The surface this binder covers on the nitrogen-fixing NifU domain protein combines a largely hydrophobic helix near the N-terminus, an exposed strand edge and the loops around them. The binder is a 63-residue minibinder that lays its first and third helices across that surface.

Target sequence: MIDDLYSAKILTLVANMPRAGRLPAPDASSEKVAKLCGSKITVDVVVEDGKVVDFAQDVSACALGQAAAAILGRNVIGADLSDIELARDSLTAMLKTNGSPPAGRFAELAVLEPVKDYPARHASTLLAFEATVEAVRKATGAAETRTSTAGAA

Starting binder: PSVEARQFKRNLTHLTDELLEDYPGHRKRIERFKNKVRNADADSPAEREALLQEFIRLRKSVQ

Predicted structure:
Amino acid sequence: MIDDLYSAKILTLVANMPRAGRLPAPDASSEKVAKLCGSKITVDVVVEDGKVVDFAQDVSACALGQAAAAILGRNVIGADLSDIELARDSLTAMLKTNGSPPAGRFAELAVLEPVKDYPARHASTLLAFEATVEAVRKATGAAETRTSTAGAA
Amino acid sequence: PSVEARQFKRNLTHLTDELLEDYPGHRKRIERFKNKVRNADADSPAEREALLQEFIRLRKSVQ
């Protein structure tokens, strides 16, 4: 039952969605959909000097996707791409392969560890972080779009 | 209504719909709360907190 996943902390997070809405002039945006539950999250970012300096999210998700988005929104300002990628990867490992909870700026994600027992919810739980990795990658990739030549001579 | 109010009502409605799916024997009570959320003026943080506390009590009562 989904009720086993709802702590008071998760409910408080979802009632107070940080950075709700859209940015008027983002550096990049990403929309992700989790088809099984119909969750959709759109993320806008502004990146300066490799770090997120502004962020908005339009969240239409199940409770666990809302909780992950809330944790992301509370902690994303000041993060660089590697911080966000590590959080996405650590969250994935915690949910899918019994990995340690995420550490650092996104350590609040540990509250979602019980979701590991609900595989049908994993996609929704990851959605906000996946959208944000893509948006930040676009924003920083546009500034650093030199393709390294593969191979060595 | 503010972006914050719209997002809050959407989120709380989603939670209430999940609760209804899990506890259909409590349909009347849960739908009454859903109606309350739909009709709320959620522009104030105090009203949003009151609705959250009401949801928490409702969820606890149907478990």

Each mutant is built from the running best and compared with it. All structures and binding effects here come from a computer model, with nothing measured at the bench. Residues belong to the binder unless marked as the target's.

The first mutant is L19F, at a first-helix leucine with no stable target contact. Predicted affinity is about unchanged, so the starting design stays. The phenylalanine finds no steady partner either, though nearby E18 gains a salt bridge to target R121.

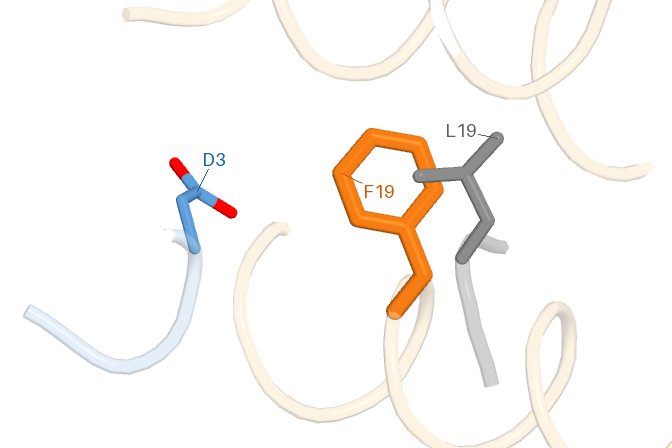
L19F near target D3, with the old side chain in gray, the new one in orange and the target in blue. In every panel, a dashed line is a polar contact in that particular model; the text follows the consensus of the predictions, so the two can differ.

Next, L19F is paired with H14R, at a histidine that only grazes target A61, C62, A63 and Q66. The pair comes out ahead in the prediction and is kept. R14 hydrogen-bonds to the backbone of target C37 and rests against A61 and C62. Since L19F alone made little difference, arginine's longer reach is the likely cause.

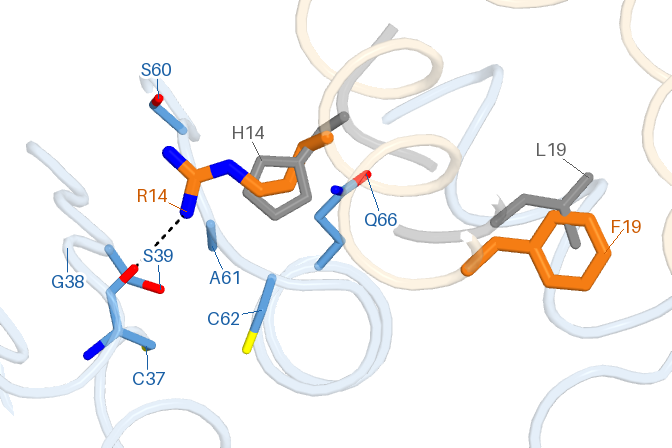
H14R and L19F, with target C37, A61 and C62.

Two leucines then shrink: L15V, against target A63, and L52V, on the third helix against target L11, T12 and A15. Predicted affinity rises sharply, and both carry forward. V15 still meets target A63, while V52 lets go of target T12. A smaller side chain may let the helices settle better, but this mutant cannot say which mutation matters.

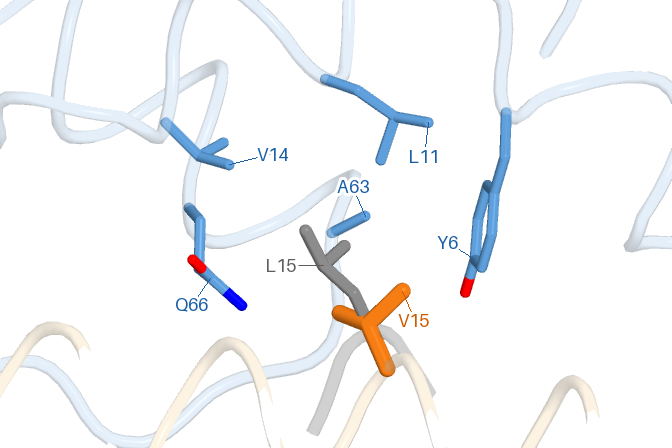
L15V among target Y6, L11, V14 and A63.

The next mutant combines L12M, Y23W and R59K. L12 has no lasting contact, loop residue Y23 brushes target D3, and R59 makes a salt bridge and a backbone hydrogen bond to that same aspartate. The trio is computed to be favorable and becomes the running best. W23 lies against target M1 and hydrogen-bonds to D3. K59 retains arginine's interactions and adds the target's Y6 backbone and L11, while M12 remains unengaged. Better coverage of the target's N-terminal end may explain the gain.

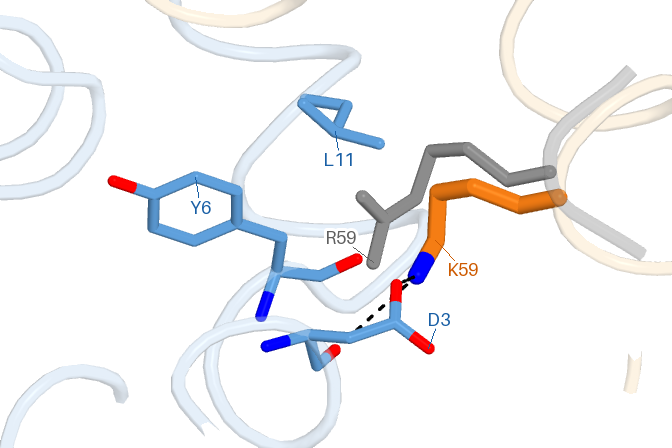
R59K beside target D3, Y6 and L11.

V3E alters a valine that skims target A20 and G21, while E18W replaces a glutamate that hydrogen-bonds to target Y6 and pairs with target R121. The mutant comes out far behind in the prediction. W18 touches both partners but makes neither polar bond, and E3 brings negative charge close to target D58. Either could be costly.

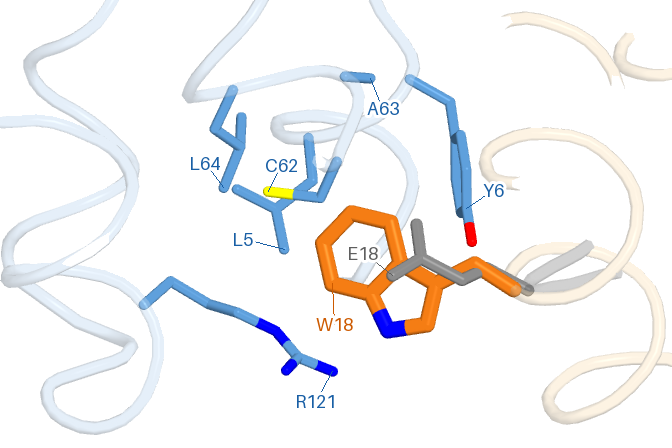
E18W with target Y6, C62, A63 and R121.

E18Q changes that same glutamate, alongside N11E, at an asparagine that hydrogen-bonds to the backbone of target V59 and A61 and sits against target Q66. Predicted affinity falls steeply. The model cannot place this binder with confidence, so there are no new contacts to read. Chemically, position 11 loses a side-chain hydrogen-bond donor and position 18 loses its charge, and both may matter.

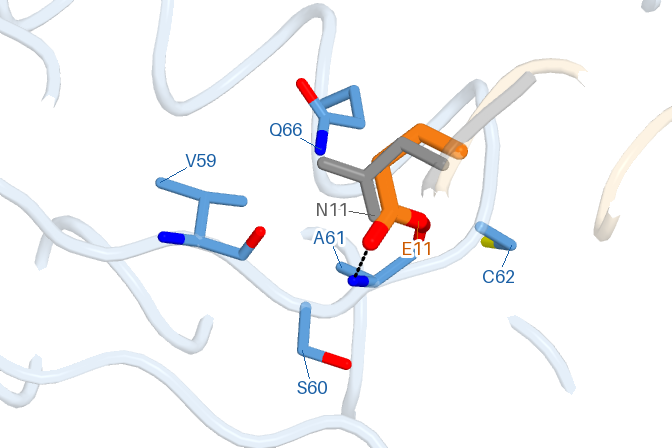
N11E with target V59, A61 and Q66.

On the third helix, I56F enlarges a residue resting on target A8 and L11. The change is computed to be unfavorable. The ring touches the same pair, but K59 loses its salt bridge to target D3 and its contact with L11, suggesting that the added bulk disturbs its neighbor.

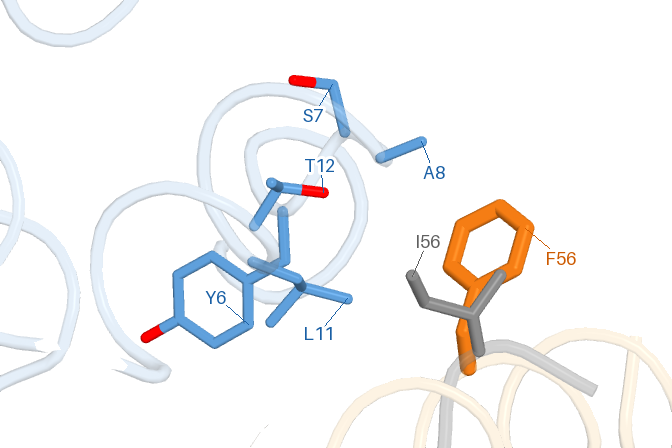
I56F beside target A8, L11 and T12.

D22Q and K59F come next. D22 hydrogen-bonds to the backbone of target I2 and D3, and K59 engages target D3, Y6 and L11. This pair comes out behind in the prediction. Q22 merely leans on target I2, and F59 on target D3 and Y6. Packing probably fails to make up for the lost polar bonds.

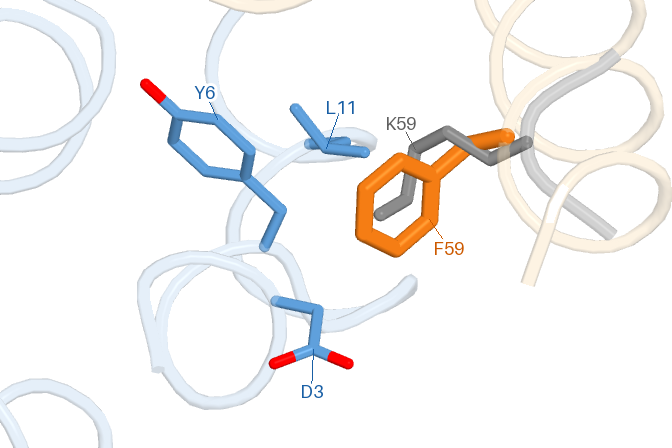
K59F with target D3, Y6 and L11.

V52L restores the original leucine where valine touches target L11 and A15. Predicted affinity rises, and the leucine stays. It reaches target T12 again, while N11 switches its hydrogen bonding from the backbone of target V59 and A61 to that of V14. This suggests that L15V drove the earlier gain from the two valines.

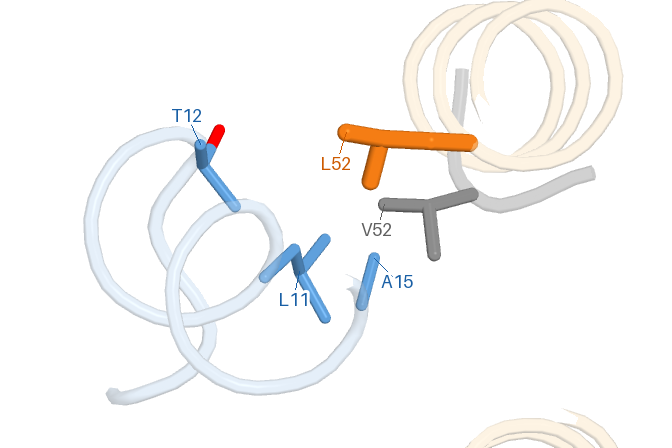
V52L against target L11, T12 and A15.

M12L and F19L also restore starting residues, where M12 grazes target V14 and A15 and F19 contacts target D3. Together they are computed to be strongly unfavorable. Neither leucine holds a steady contact, and Q7 slips off target M17 and A20. The direct losses seem small for such an effect, so these positions may also influence how the helix sits.

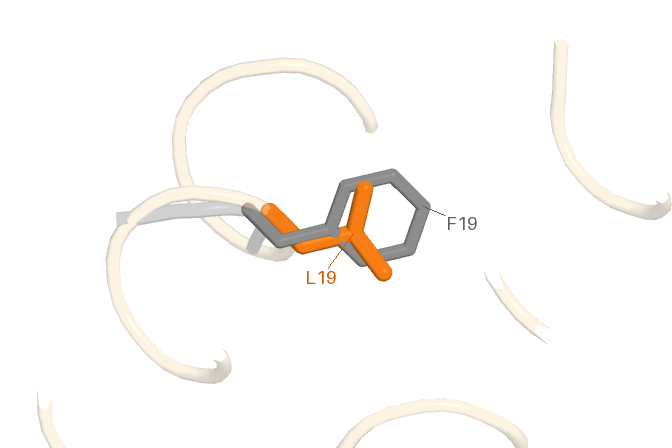
F19L with the old binder laid onto the new pose, and no target residue close enough to draw.

Another pair of reversions is V15L and K59R. V15 sits against target V14 and A63, and K59 spans target D3, Y6 and L11. Predicted affinity falls a long way. R59 keeps its bonds to target D3 but lacks lysine's Y6 backbone bond and L11 contact, while L15 now reaches target L11. Crowding at 15, a poorer fit at 59, or both could be responsible.

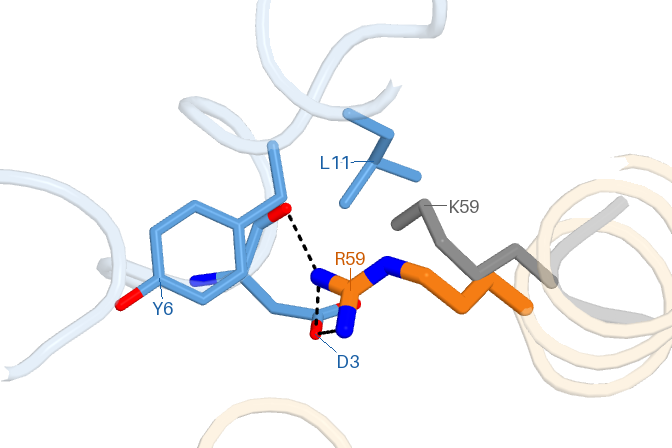
K59R beside target D3, Y6 and L11.

V3P changes a valine now resting on target A20, and D22A removes the aspartate bonded to the backbone of target I2 and D3. The mutant comes out ahead in the prediction and becomes the running best. P3 makes only glancing contact, A22 has no steady partner, and K59 loses its salt bridge. However, M12, W23 and I56 gain packing against target A15, D3 and L11, respectively. The binder may be seated better overall, though the contacts give no clear explanation.

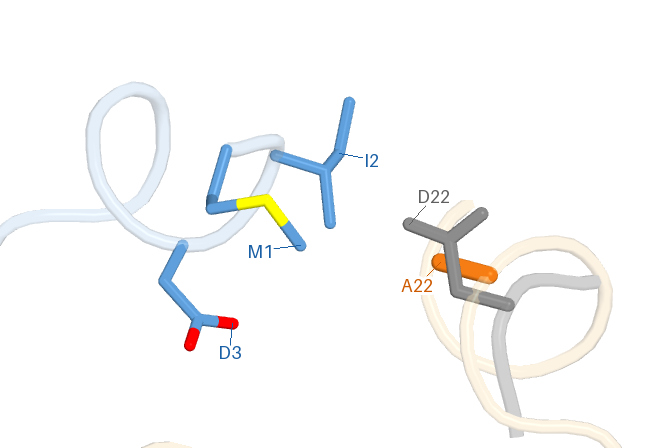
D22A near target M1, I2 and D3.

E4T, at a residue that brushes target A20, is tried with V15L, where valine now touches target Y6 and A63. Predicted affinity falls. T4 stays peripheral, while L15 trades target A63 for L11, and M12 and I56 each lose some packing. This again hints that leucine is too large at 15, although it is not tested alone.

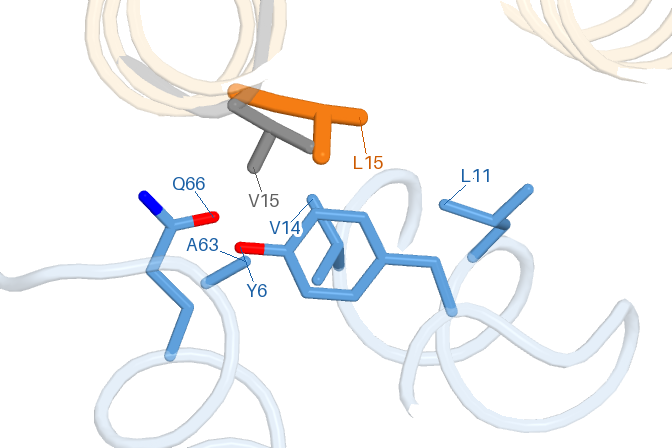
V15L among target Y6, L11, V14 and A63.

F8S removes a ring lying on target A15, and N11L replaces the asparagine bonded to the target's V14 backbone and Q66. The combination is computed to be highly unfavorable. No reliable binding pose emerges, so lost packing at 8 and lost hydrogen bonding at 11 are only plausible causes.

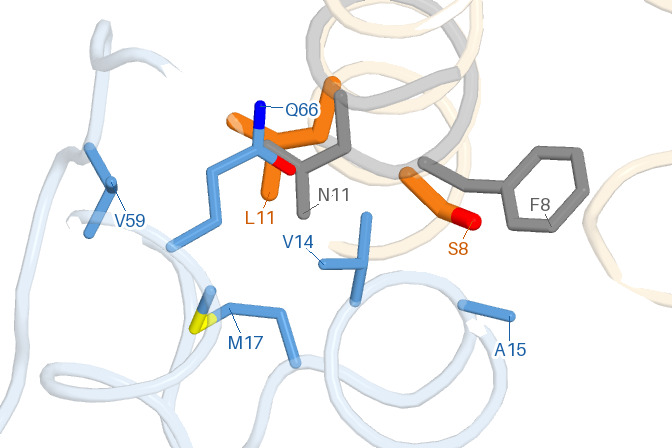
N11L and F8S, with target V14, A15 and Q66.

P3L, at the proline skimming target A20 and G21, is combined with N11E at that same asparagine. This mutant lands far behind in the prediction. The binder adopts a different pose, with L3 making no steady contact and E11 touching target A8 and L11 and hydrogen-bonding to T12. A carboxylate probably suits the original site poorly, since it cannot donate hydrogen bonds to backbone carbonyls.

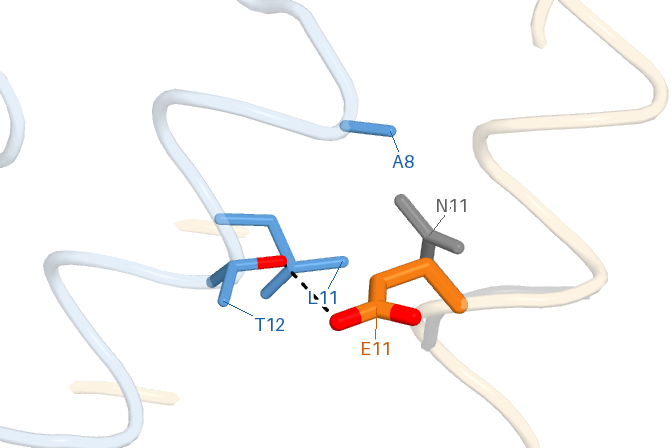
N11E with target A8, L11 and T12, the old binder laid onto the new pose.

E4R reverses a charge at the fringe near target A20, and F55W enlarges a ring resting on target L11. The prediction comes out about level, so neither is kept. R4 remains marginal, and W55 adds target V14 while M12 loses target A15, perhaps an even trade.

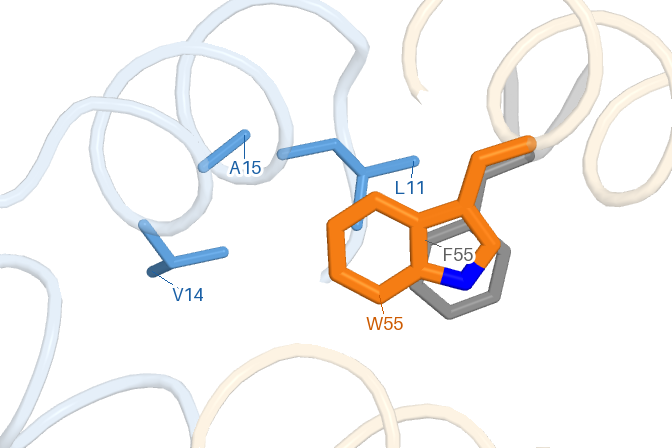
F55W against target L11, V14 and A15.

The best design overall carries V3P, L12M, H14R, L15V, L19F, D22A, Y23W and R59K. It comes out far ahead of the start in the prediction, with a confidently modelled interface.

Final binder: PSPEARQFKRNMTRVTDEFLEAWPGHRKRIERFKNKVRNADADSPAEREALLQEFIRLKKSVQ

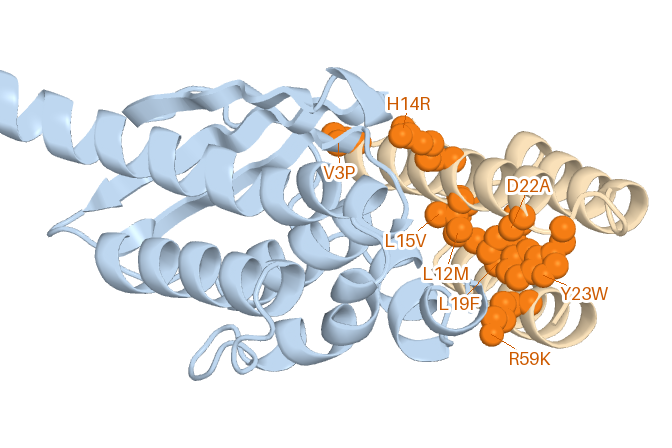
The final complex, with the target in pale blue, the binder in pale orange and side chains that differ from the start as orange spheres.

Against this target, the predictions favor a first helix that offers well-placed polar groups, many aimed at exposed backbone. Q7 and R10 bond to the backbone of target V59, and R10 also pairs with target D58, though neither position is varied here. The mutants support asparagine at 11, arginine at 14 reaching toward target C37, and glutamate at 18 between target Y6 and R121.

Along the target's N-terminal stretch, the predictions favor hydrophobic side chains of matching size: F8 and M12 on target A15, a compact valine at 15, aromatics at 19 and 23 by target Y6, and L52, F55 and I56 around target L11. Lysine at 59 links target D3, Y6 and L11. The preferences for leucine over valine at 52 and isoleucine over phenylalanine at 56 rest on single mutations, while most others are inferred from combinations.

The predictions argue against extra bulk at 15 or 56, replacing the amide at 11, removing the charge at 18, and possibly placing an acid near target D58. Not every polar contact needs saving, however: the best design gives up the hydrogen bonds of D22 and the salt bridge of K59, and its predicted affinity still rises.